Designing a minibinder against a DUF1232 domain-containing protein

The starting design is a helical minibinder of 67 residues that lays its first helix across the target, with its second helix reaching toward a target loop. The target is a DUF1232 domain-containing protein, or possibly one domain of it. All structures and binding effects here are computed, not measured, and may be mistaken.

Target sequence: METAQIKKIIADQFANPQSALDLRNLLQIVAERAEVVPSHVDLAHGSSFVYNYIEQVPYLLTVAWTSARNVGIETEVKSILHMVESYWIEDDDVIPDSIGIFGIMDDAYCSLLSMQSISDLYRMQTGKHLFPDDLTAANAIMRKIIGEPYTTELDEIVSQAVSEAGVEAAIKLLATPEKQRLLDSEATIWNHGPVGELPVSQLRGLGLIEDS

Starting binder sequence: RRRVRRAILRFQFRLDFLRRLKERGEFDEADRARLGKLFDEFESLLRKHGMTEEAQALLDDFRDLLR

A model of the two together, with the target as the first chain:
Amino acid sequence: METAQIKKIIADQFANPQSALDLRNLLQIVAERAEVVPSHVDLAHGSSFVYNYIEQVPYLLTVAWTSARNVGIETEVKSILHMVESYWIEDDDVIPDSIGIFGIMDDAYCSLLSMQSISDLYRMQTGKHLFPDDLTAANAIMRKIIGEPYTTELDEIVSQAVSEAGVEAAIKLLATPEKQRLLDSEATIWNHGPVGELPVSQLRGLGLIEDS
Amino acid sequence: RRRVRRAILRFQFRLDFLRRLKERGEFDEADRARLGKLFDEFESLLRKHGMTEEAQALLDDFRDLLR
């Protein structure tokens, strides 16, 4: 898995001042939908979350690829990784002046939702995480920032790709206690925390956190 | 096919964002120029891959916003 071009796309977009303005304005719109008035600090926390979320994509694609190879499902996972990589690198998606932060937000969401979906399937069959990161909370927050109807359509695209790749069937072959014992002896230690480990209370001023 | 569907979603997301900016009174000359460029790029993309009723409706929405 080669992520160098994705890293460059992210860095170029993060360096563009228009991206920061667009993201701040989007977060104001998100807060308005939640009927809250955000402070400058609230907007900065939201922007930091989005930047950190997008920035994790190259790492998590690499981790998911390495983990898939280590457990023997690289064939099935490869088609999903190629699909998400193509979203970042497609010719139509490299019209730089018009793409802006919004283009890489949906690319990042599709990428990280795909990786979490694979890890969820692995956990359902084996009781273990494919990789230690848990993106569930971060993905839920990004769903709220991107908003409907876009996230439902993006979720469907990911779900269809994961189903078509045959990942669930491949994982079922790994679920025997003997196979799992062997794979446990080869487990990797992850030094990065989950994307959603940012203080989620910092996002409350944008209306992105429900009190329960 | 999946590629065109995604491109339409991307333009819809950007259009909704720009529409919200205009409703908030925060749509300036630079935003209008960006919208015009987005319209040209979307129209060019659709000519390359085919025009659908959904795509045509979205182009009409872009035109209305530019007024």
């Amino acid at each position: 898995m080669e992520t160098a071009q994705i890293k460059k796309i992210i860095a170029d977009q993060f360096a563009n001042p228009q991206s920061a303005l667009d993201l701040r304005n989007l977060l104001q719109i998100v807060a308005e939908r939640a009927e809250v008035v955000p402070s400058h600090v609230d907007l900065a926390h939201g922007s930091s979350f989005v930047y950190n979320y997008i920035e994790q994509v190259p790492y998590l694609l690499t981790v998911a690829w390495t983990s898939a190879r280590n457990v023997g499902i690289e064939t099935e996972v490869k088609s999903i990784l190629h699909m998400v990589e193509s979203y970042w690198i497609e010719d139509d998606d490299v019209i730089p002046d018009s793409i802006g932060i919004f283009g890489i937000m949906d690319d990042a969401y599709c990428s990280l939702l795909s990786m979490q979906s694979i890890s969820d399937l692995y956990r359902m069959q084996t009781g273990k995480h494919l990789f230690p990161d848990d993106l569930t909370a971060a993905n839920a927050i990004m769903r709220k920032i991107i908003g409907e109807p876009y996230t439902t359509e993006l979720d469907e695209i990911v779900s269809q790709a994961v189903s078509e790749a045959g990942v669930e069937a491949a994982i079922k072959l790994l679920a025997t206690p003997e196979k799992q014992r062997l794979l446990d002896s080869e487990a990797t230690i992850w030094n990065h925390g989950p994307v959603g480990e940012l203080p989620v209370s910092q996002l409350r001023g944008l209306g992105l956190i429900e009190d329960s | 096919r999946r590629r065109v569907r995604r491109a339409i979603l991307r333009f819809q997301f950007r259009l909704d964002f720009l529409r919200r900016l205009k409703e908030r009174g925060e749509f300036d000359e630079a935003d209008r120029a960006r919208l015009g460029k987005l319209f040209d790029e979307f129209e060019s993309l659709l000519r390359k891959h085919g025009m659908t009723e959904e795509a045509q409706a979205l182009l009409d929405d872009f035109r209305d916003l530019l007024r």

Early in the binder's first helix, Arg2, Arg3, Arg5, Arg6 and Arg10 form salt bridges with acidic target side chains. Farther along, the binder's Phe13 rests against the target's Phe102, Ile146 and Tyr150, while its Phe17 settles among the target's Asp22, Asn25, Leu26, Ile29 and Phe102. Each mutant is made from, and compared with, the best design so far, called the incumbent.

1. What happens when Q12Y in the first helix is paired with K48Y in the second? Predicted binding is about the same, and the incumbent stays. Like the glutamine before it, the binder's Tyr12 lies against the target's Tyr150 and hydrogen-bonds to it through the backbone, which needs no particular side chain. Tyr48 gives up the lysine's salt bridge to the target's Asp92, while the binder's Arg6 and Arg10 gain bridges to the target's Asp91, perhaps compensating.

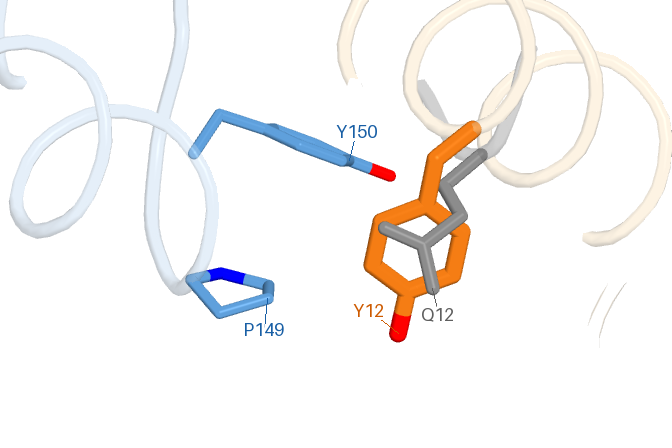
Q12Y beside the target's Pro149 and Tyr150, with the old side chain in gray, the new one in orange and target residues in blue. Only one of the repeated predictions is pictured each time, with dashes for its possible hydrogen bonds; the text counts only contacts that most of the models share.

2. How does R3H, near the start of the first helix, fare? The modelled interaction is essentially unchanged, so the mutation is not kept. The binder's Arg3 forms salt bridges with the target's Glu90 and Asp92, whereas histidine only grazes Glu90. The binder's Lys48 also loses its bridge to Asp92. These charge pairs appear dispensable, possibly because water competes for them.

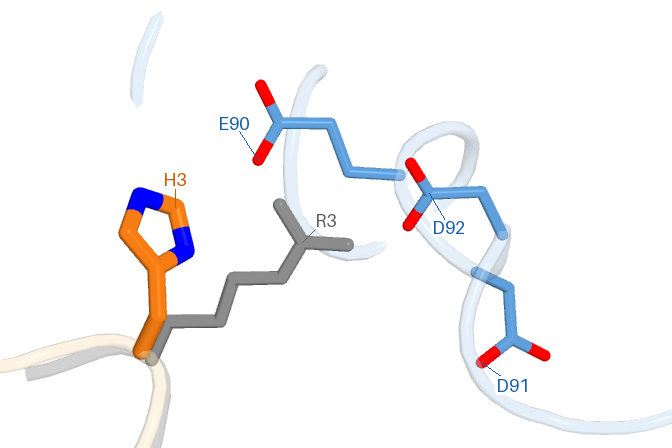
R3H with the target's Glu90, Asp91 and Asp92.

3. What do R6M in the first helix and L45Y in the second do together? Predicted binding is much stronger, and this mutant becomes the incumbent. The binder's Arg6 touches the target's Tyr87 and pairs with Asp106 and Asp107. Methionine forfeits those salt bridges but packs against the target's Tyr87, Asp106, Cys110 and Leu154, suggesting a largely nonpolar pocket behind the acids. Meanwhile, Leu45 hardly reaches the target's Asp92, whereas the larger tyrosine lies against its loop residues Val94 and Ile95. Both mutations add hydrophobic contact, and the credit cannot be divided between them.

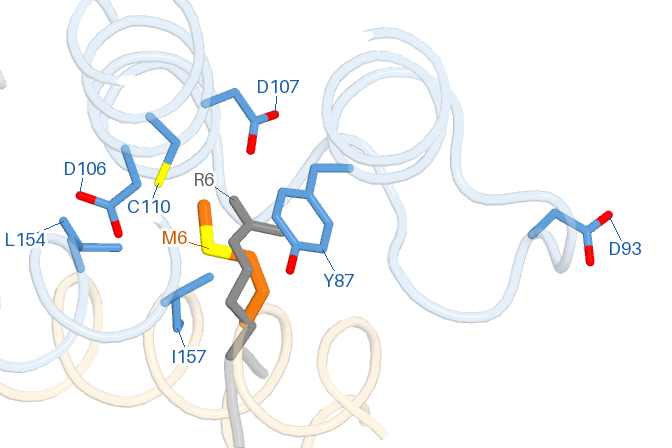
R6M among target residues including Tyr87, Asp106, Asp107, Cys110 and Leu154.

4. What follows from combining R5A in the first helix with L38K in the second? The mutant is a far poorer predicted binder and is set aside. It cannot be placed reliably on the target, so only the old contacts offer clues. Alanine cannot reproduce the salt bridges from the binder's Arg5 to the target's Glu153 and Glu156, or its packing on Ile157. Lysine introduces a charge where Leu38 brushes the target's Ser98 and Ile99. Either mutation, or both, could be responsible.

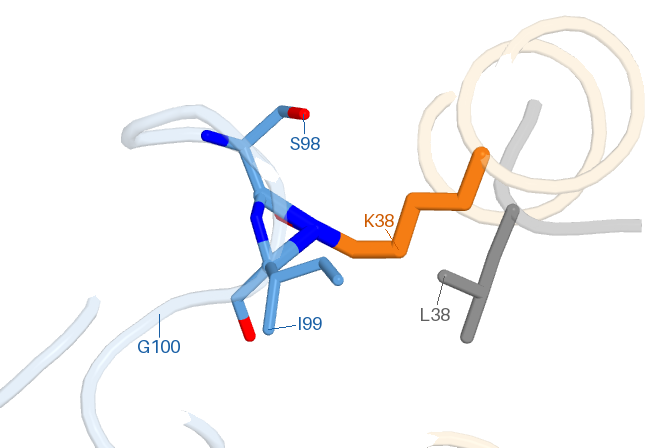
L38K near the target's Ser98, Ile99 and Gly100.

5. What is the effect of F17M, midway along the first helix? The modelled interaction gets weaker, and the incumbent keeps its phenylalanine. That ring spans the target's Asp22, Asn25, Leu26, Ile29 and Phe102, but methionine retains only Leu26 and Phe102. Hydrophobicity alone seems insufficient here, since a slender chain covers less of the site than a broad ring.

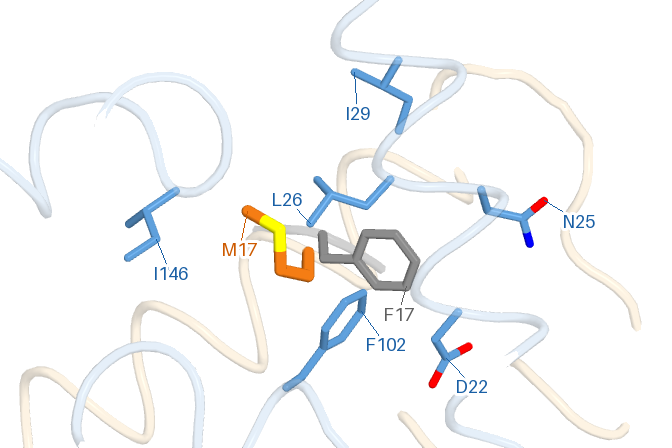
F17M among the target's Asp22, Asn25, Leu26, Ile29, Phe102 and Ile146.

6. How does Y45K in the second helix compare with the incumbent? It is expected to hurt binding badly, so Tyr45 remains. Lysine still touches the target's Val94 but loses Ile95, and the binder's Glu41 loses its hydrogen bond to the target's Ser98. Although the loop is rich in acids, the lysine makes no salt bridge. This spot probably suits a broad, uncharged side chain better.

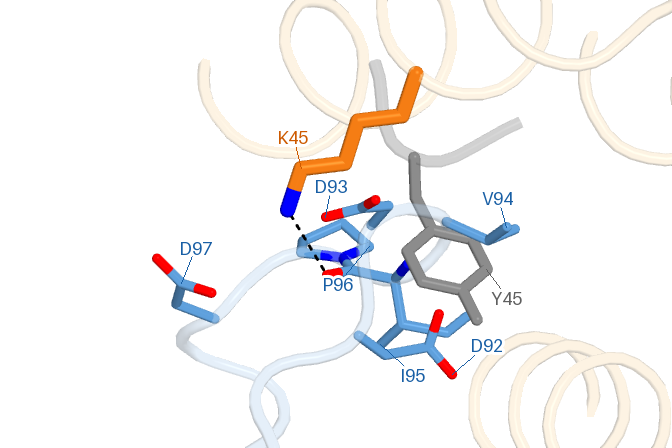
Y45K beside the target loop from Asp92 to Asp97, including Val94 and Ile95.

7. What does F13H do in the middle of the first helix? Predicted binding holds about level, and the incumbent is unchanged. Histidine preserves the phenylalanine's packing against the target's Phe102, Asp106, Ile146 and Tyr150, and adds a hydrogen bond to Asp106. That bond may offset the cost of removing water from a more polar ring.

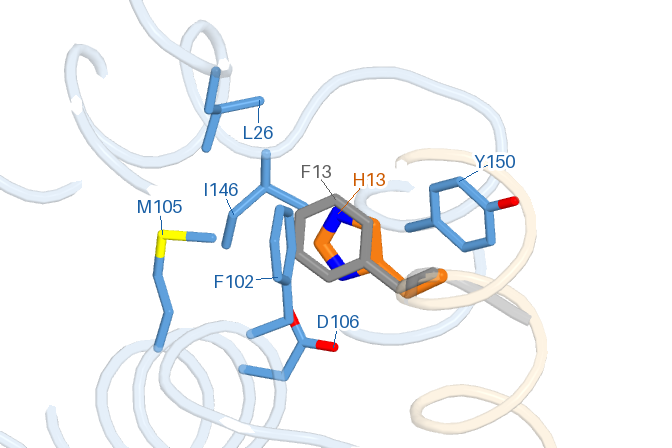
F13H among target residues including Phe102, Asp106, Ile146 and Tyr150.

8. What comes of L9R in the first helix? Predicted binding is much weaker, and the mutation is dropped. Arginine keeps the leucine's contact with the target's Glu153 and adds a salt bridge to it, while the binder's Arg2 loses touch with the target's Ala161. The contacts alone do not explain so large a decline. One possibility is that a long, charged side chain fits poorly near the target's Tyr150 and Leu154.

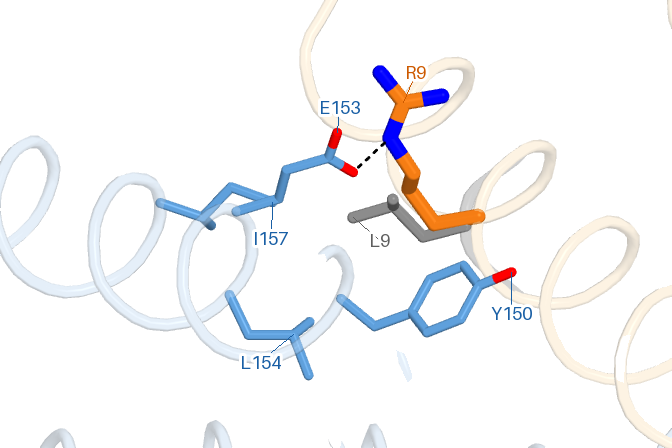
L9R with the target's Tyr150, Glu153, Leu154 and Ile157.

9. What about D16E in the first helix together with H49N in the second? This mutant is a poorer predicted binder and is not kept. The binder's Asp16 both packs against and hydrogen-bonds to the target's Tyr150. Glutamate, one carbon longer, keeps only the packing. Asn49 makes no lasting contact, where histidine skims the target's Asp92 and Val94. The lost hydrogen bond is a plausible cause, but neither mutation is tested alone.

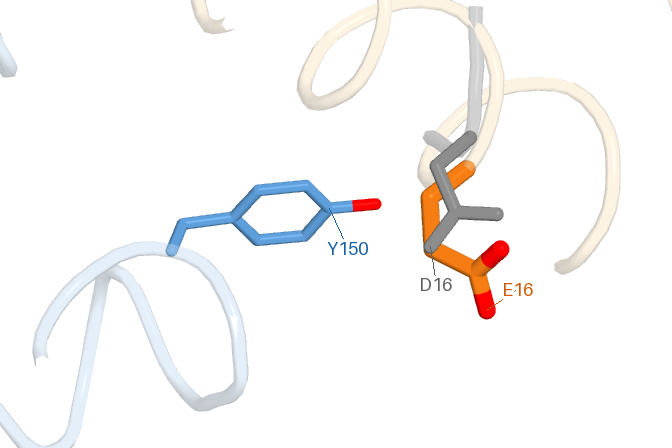
D16E beside the target's Tyr150.

10. How does the binder respond to R3F in the first helix plus R34H in the second? The modelled interaction weakens, leaving the incumbent in place. At binder position 3, a salt bridge to the target's Asp91 gives way to packing on Ser86 and Tyr87. His34 hydrogen-bonds to the backbone of the target's Ser98 but abandons the arginine's contact with Gln18 and salt bridge to Asp22. The earlier tolerance of R3H casts suspicion on R34H, though phenylalanine at position 3 could carry its own cost.

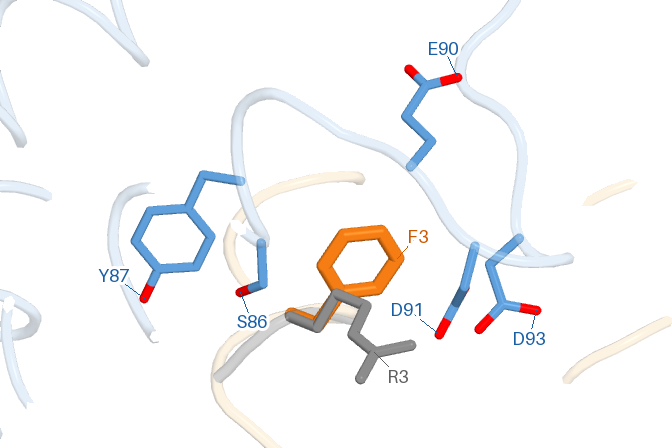
R3F with the target's Ser86, Tyr87, Glu90, Asp91 and Asp93.

11. What happens with L9D and F17Q, both in the first helix? The pair is expected to hurt binding severely and is discarded. No dependable bound arrangement emerges. Aspartate would put a negative charge where the binder's Leu9 meets the target's Glu153, and glutamine would put a polar amide where Phe17 covers the target's Leu26, Ile29 and Phe102. Charge repulsion and lost hydrophobic packing may both contribute.

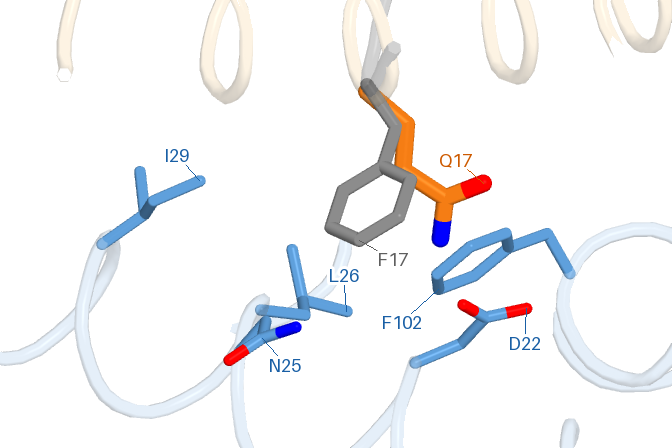
F17Q laid onto the earlier design's pose, with the target's Asp22, Asn25, Leu26, Ile29 and Phe102.

12. What difference does R10K make in the first helix? The mutant is a better predicted binder and takes over as the incumbent. Lysine keeps the arginine's hydrogen bond to the backbone of the target's Tyr87, its salt bridge to Asp107 and its packing on Ile99 and Gly103, though not the bridge to Glu90. Elsewhere, the binder's Arg2 gains contact with the target's Met83, and its Leu9 with the target's Leu154. The smaller charged tip may let the helix seat more snugly.

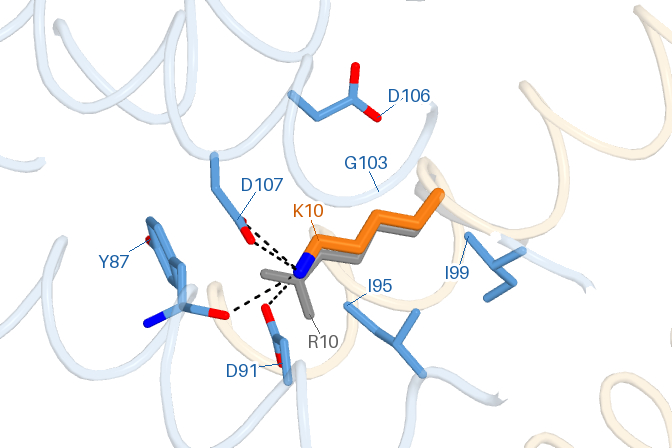
R10K among target residues including Tyr87, Ile99, Gly103 and Asp107.

13. What results from L9I with E23R, both in the first helix? The modelled interaction gets stronger, and both mutations pass into the new incumbent. Isoleucine keeps the leucine's contacts with the target's Glu153 and Leu154 and adds Tyr150, while the binder's Met6 now reaches the target's Ile157. Binder position 23 has no persistent target contact as either glutamate or arginine. Better packing at position 9 is a reasonable explanation, but the charge reversal might also suit this acidic target from a distance.

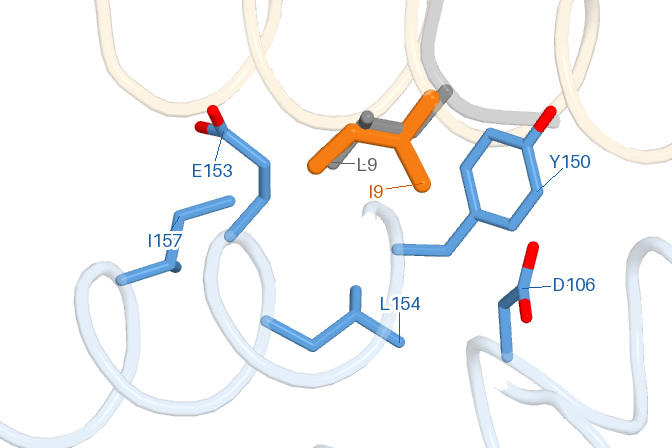
L9I with the target's Asp106, Tyr150, Glu153, Leu154 and Ile157.

14. How does L38I in the second helix perform alongside E54R in the third? Predicted binding is weaker, so neither is retained. The binder's Ile38 packs against the target's Ser98, which leucine only brushes. Arg54 makes slight contact with the target's Glu153, where glutamate has no steady partner. These small gains in contact do not explain the outcome.

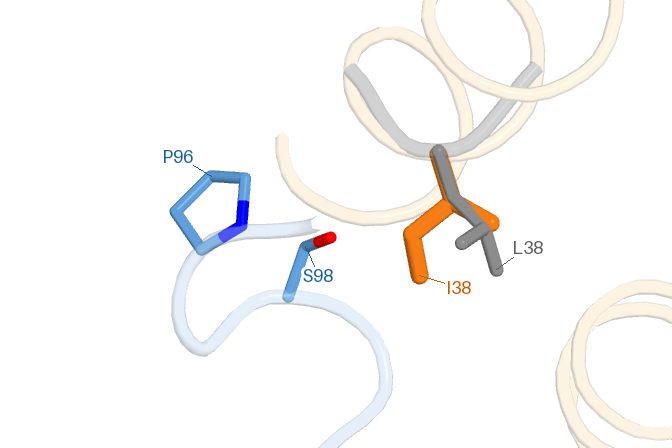
L38I near the target's Pro96 and Ser98.

15. What does R2M do at the start of the first helix? It is expected to hurt binding, and the incumbent stands. The binder's Arg2 packs against the target's Met83, Ile157 and Ala161 and forms a salt bridge with Glu164. Methionine keeps Met83 and Ile157 and adds Tyr87 and Gln160, but loses Ala161 and the bridge. Arginine probably suits this site because its stem serves the nonpolar surface while its tip serves the acid.

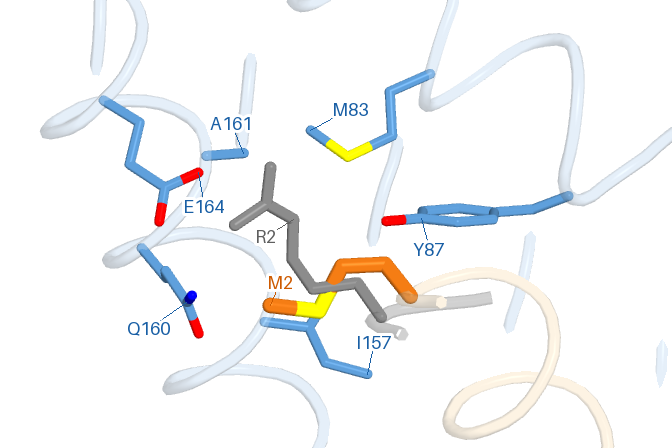
R2M with the target's Met83, Tyr87, Ile157, Gln160, Ala161 and Glu164.

The best design overall is the mutant from trial 13, a far better predicted binder than the start, with a confidently modelled interface. It carries R6M, L9I, R10K, E23R and L45Y.

Final binder sequence: RRRVRMAIIKFQFRLDFLRRLKRRGEFDEADRARLGKLFDEFESYLRKHGMTEEAQALLDDFRDLLR

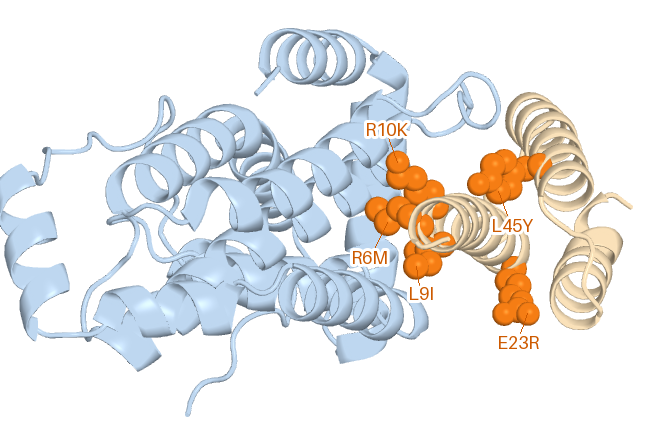
The whole final complex, with the target in pale blue, the binder in pale orange and side chains that differ from the start as orange spheres.

The predictions favor a binder whose first helix presents a hydrophobic stripe: Met6 against the target's Tyr87, Cys110 and Leu154, Ile9 against its Tyr150 and Leu154, and rings at positions 13 and 17 around its Phe102. Histidine is tolerated at binder position 13, while phenylalanine is preferred to methionine at 17. On the second helix, Tyr45 belongs against the target loop at Val94.

Charge is favored at particular places, with the binder's Arg2 facing the target's Glu164 and its Lys10 facing the target's Asp107. The binder's Arg5, Asp16 and Arg34 also look worth keeping, although each is replaced only in a double mutant. The predictions argue against a charged residue at binder position 9, lysine at 45 and a slimmer side chain at 17. Even on this acidic target, a new salt bridge is not enough to ensure stronger predicted binding.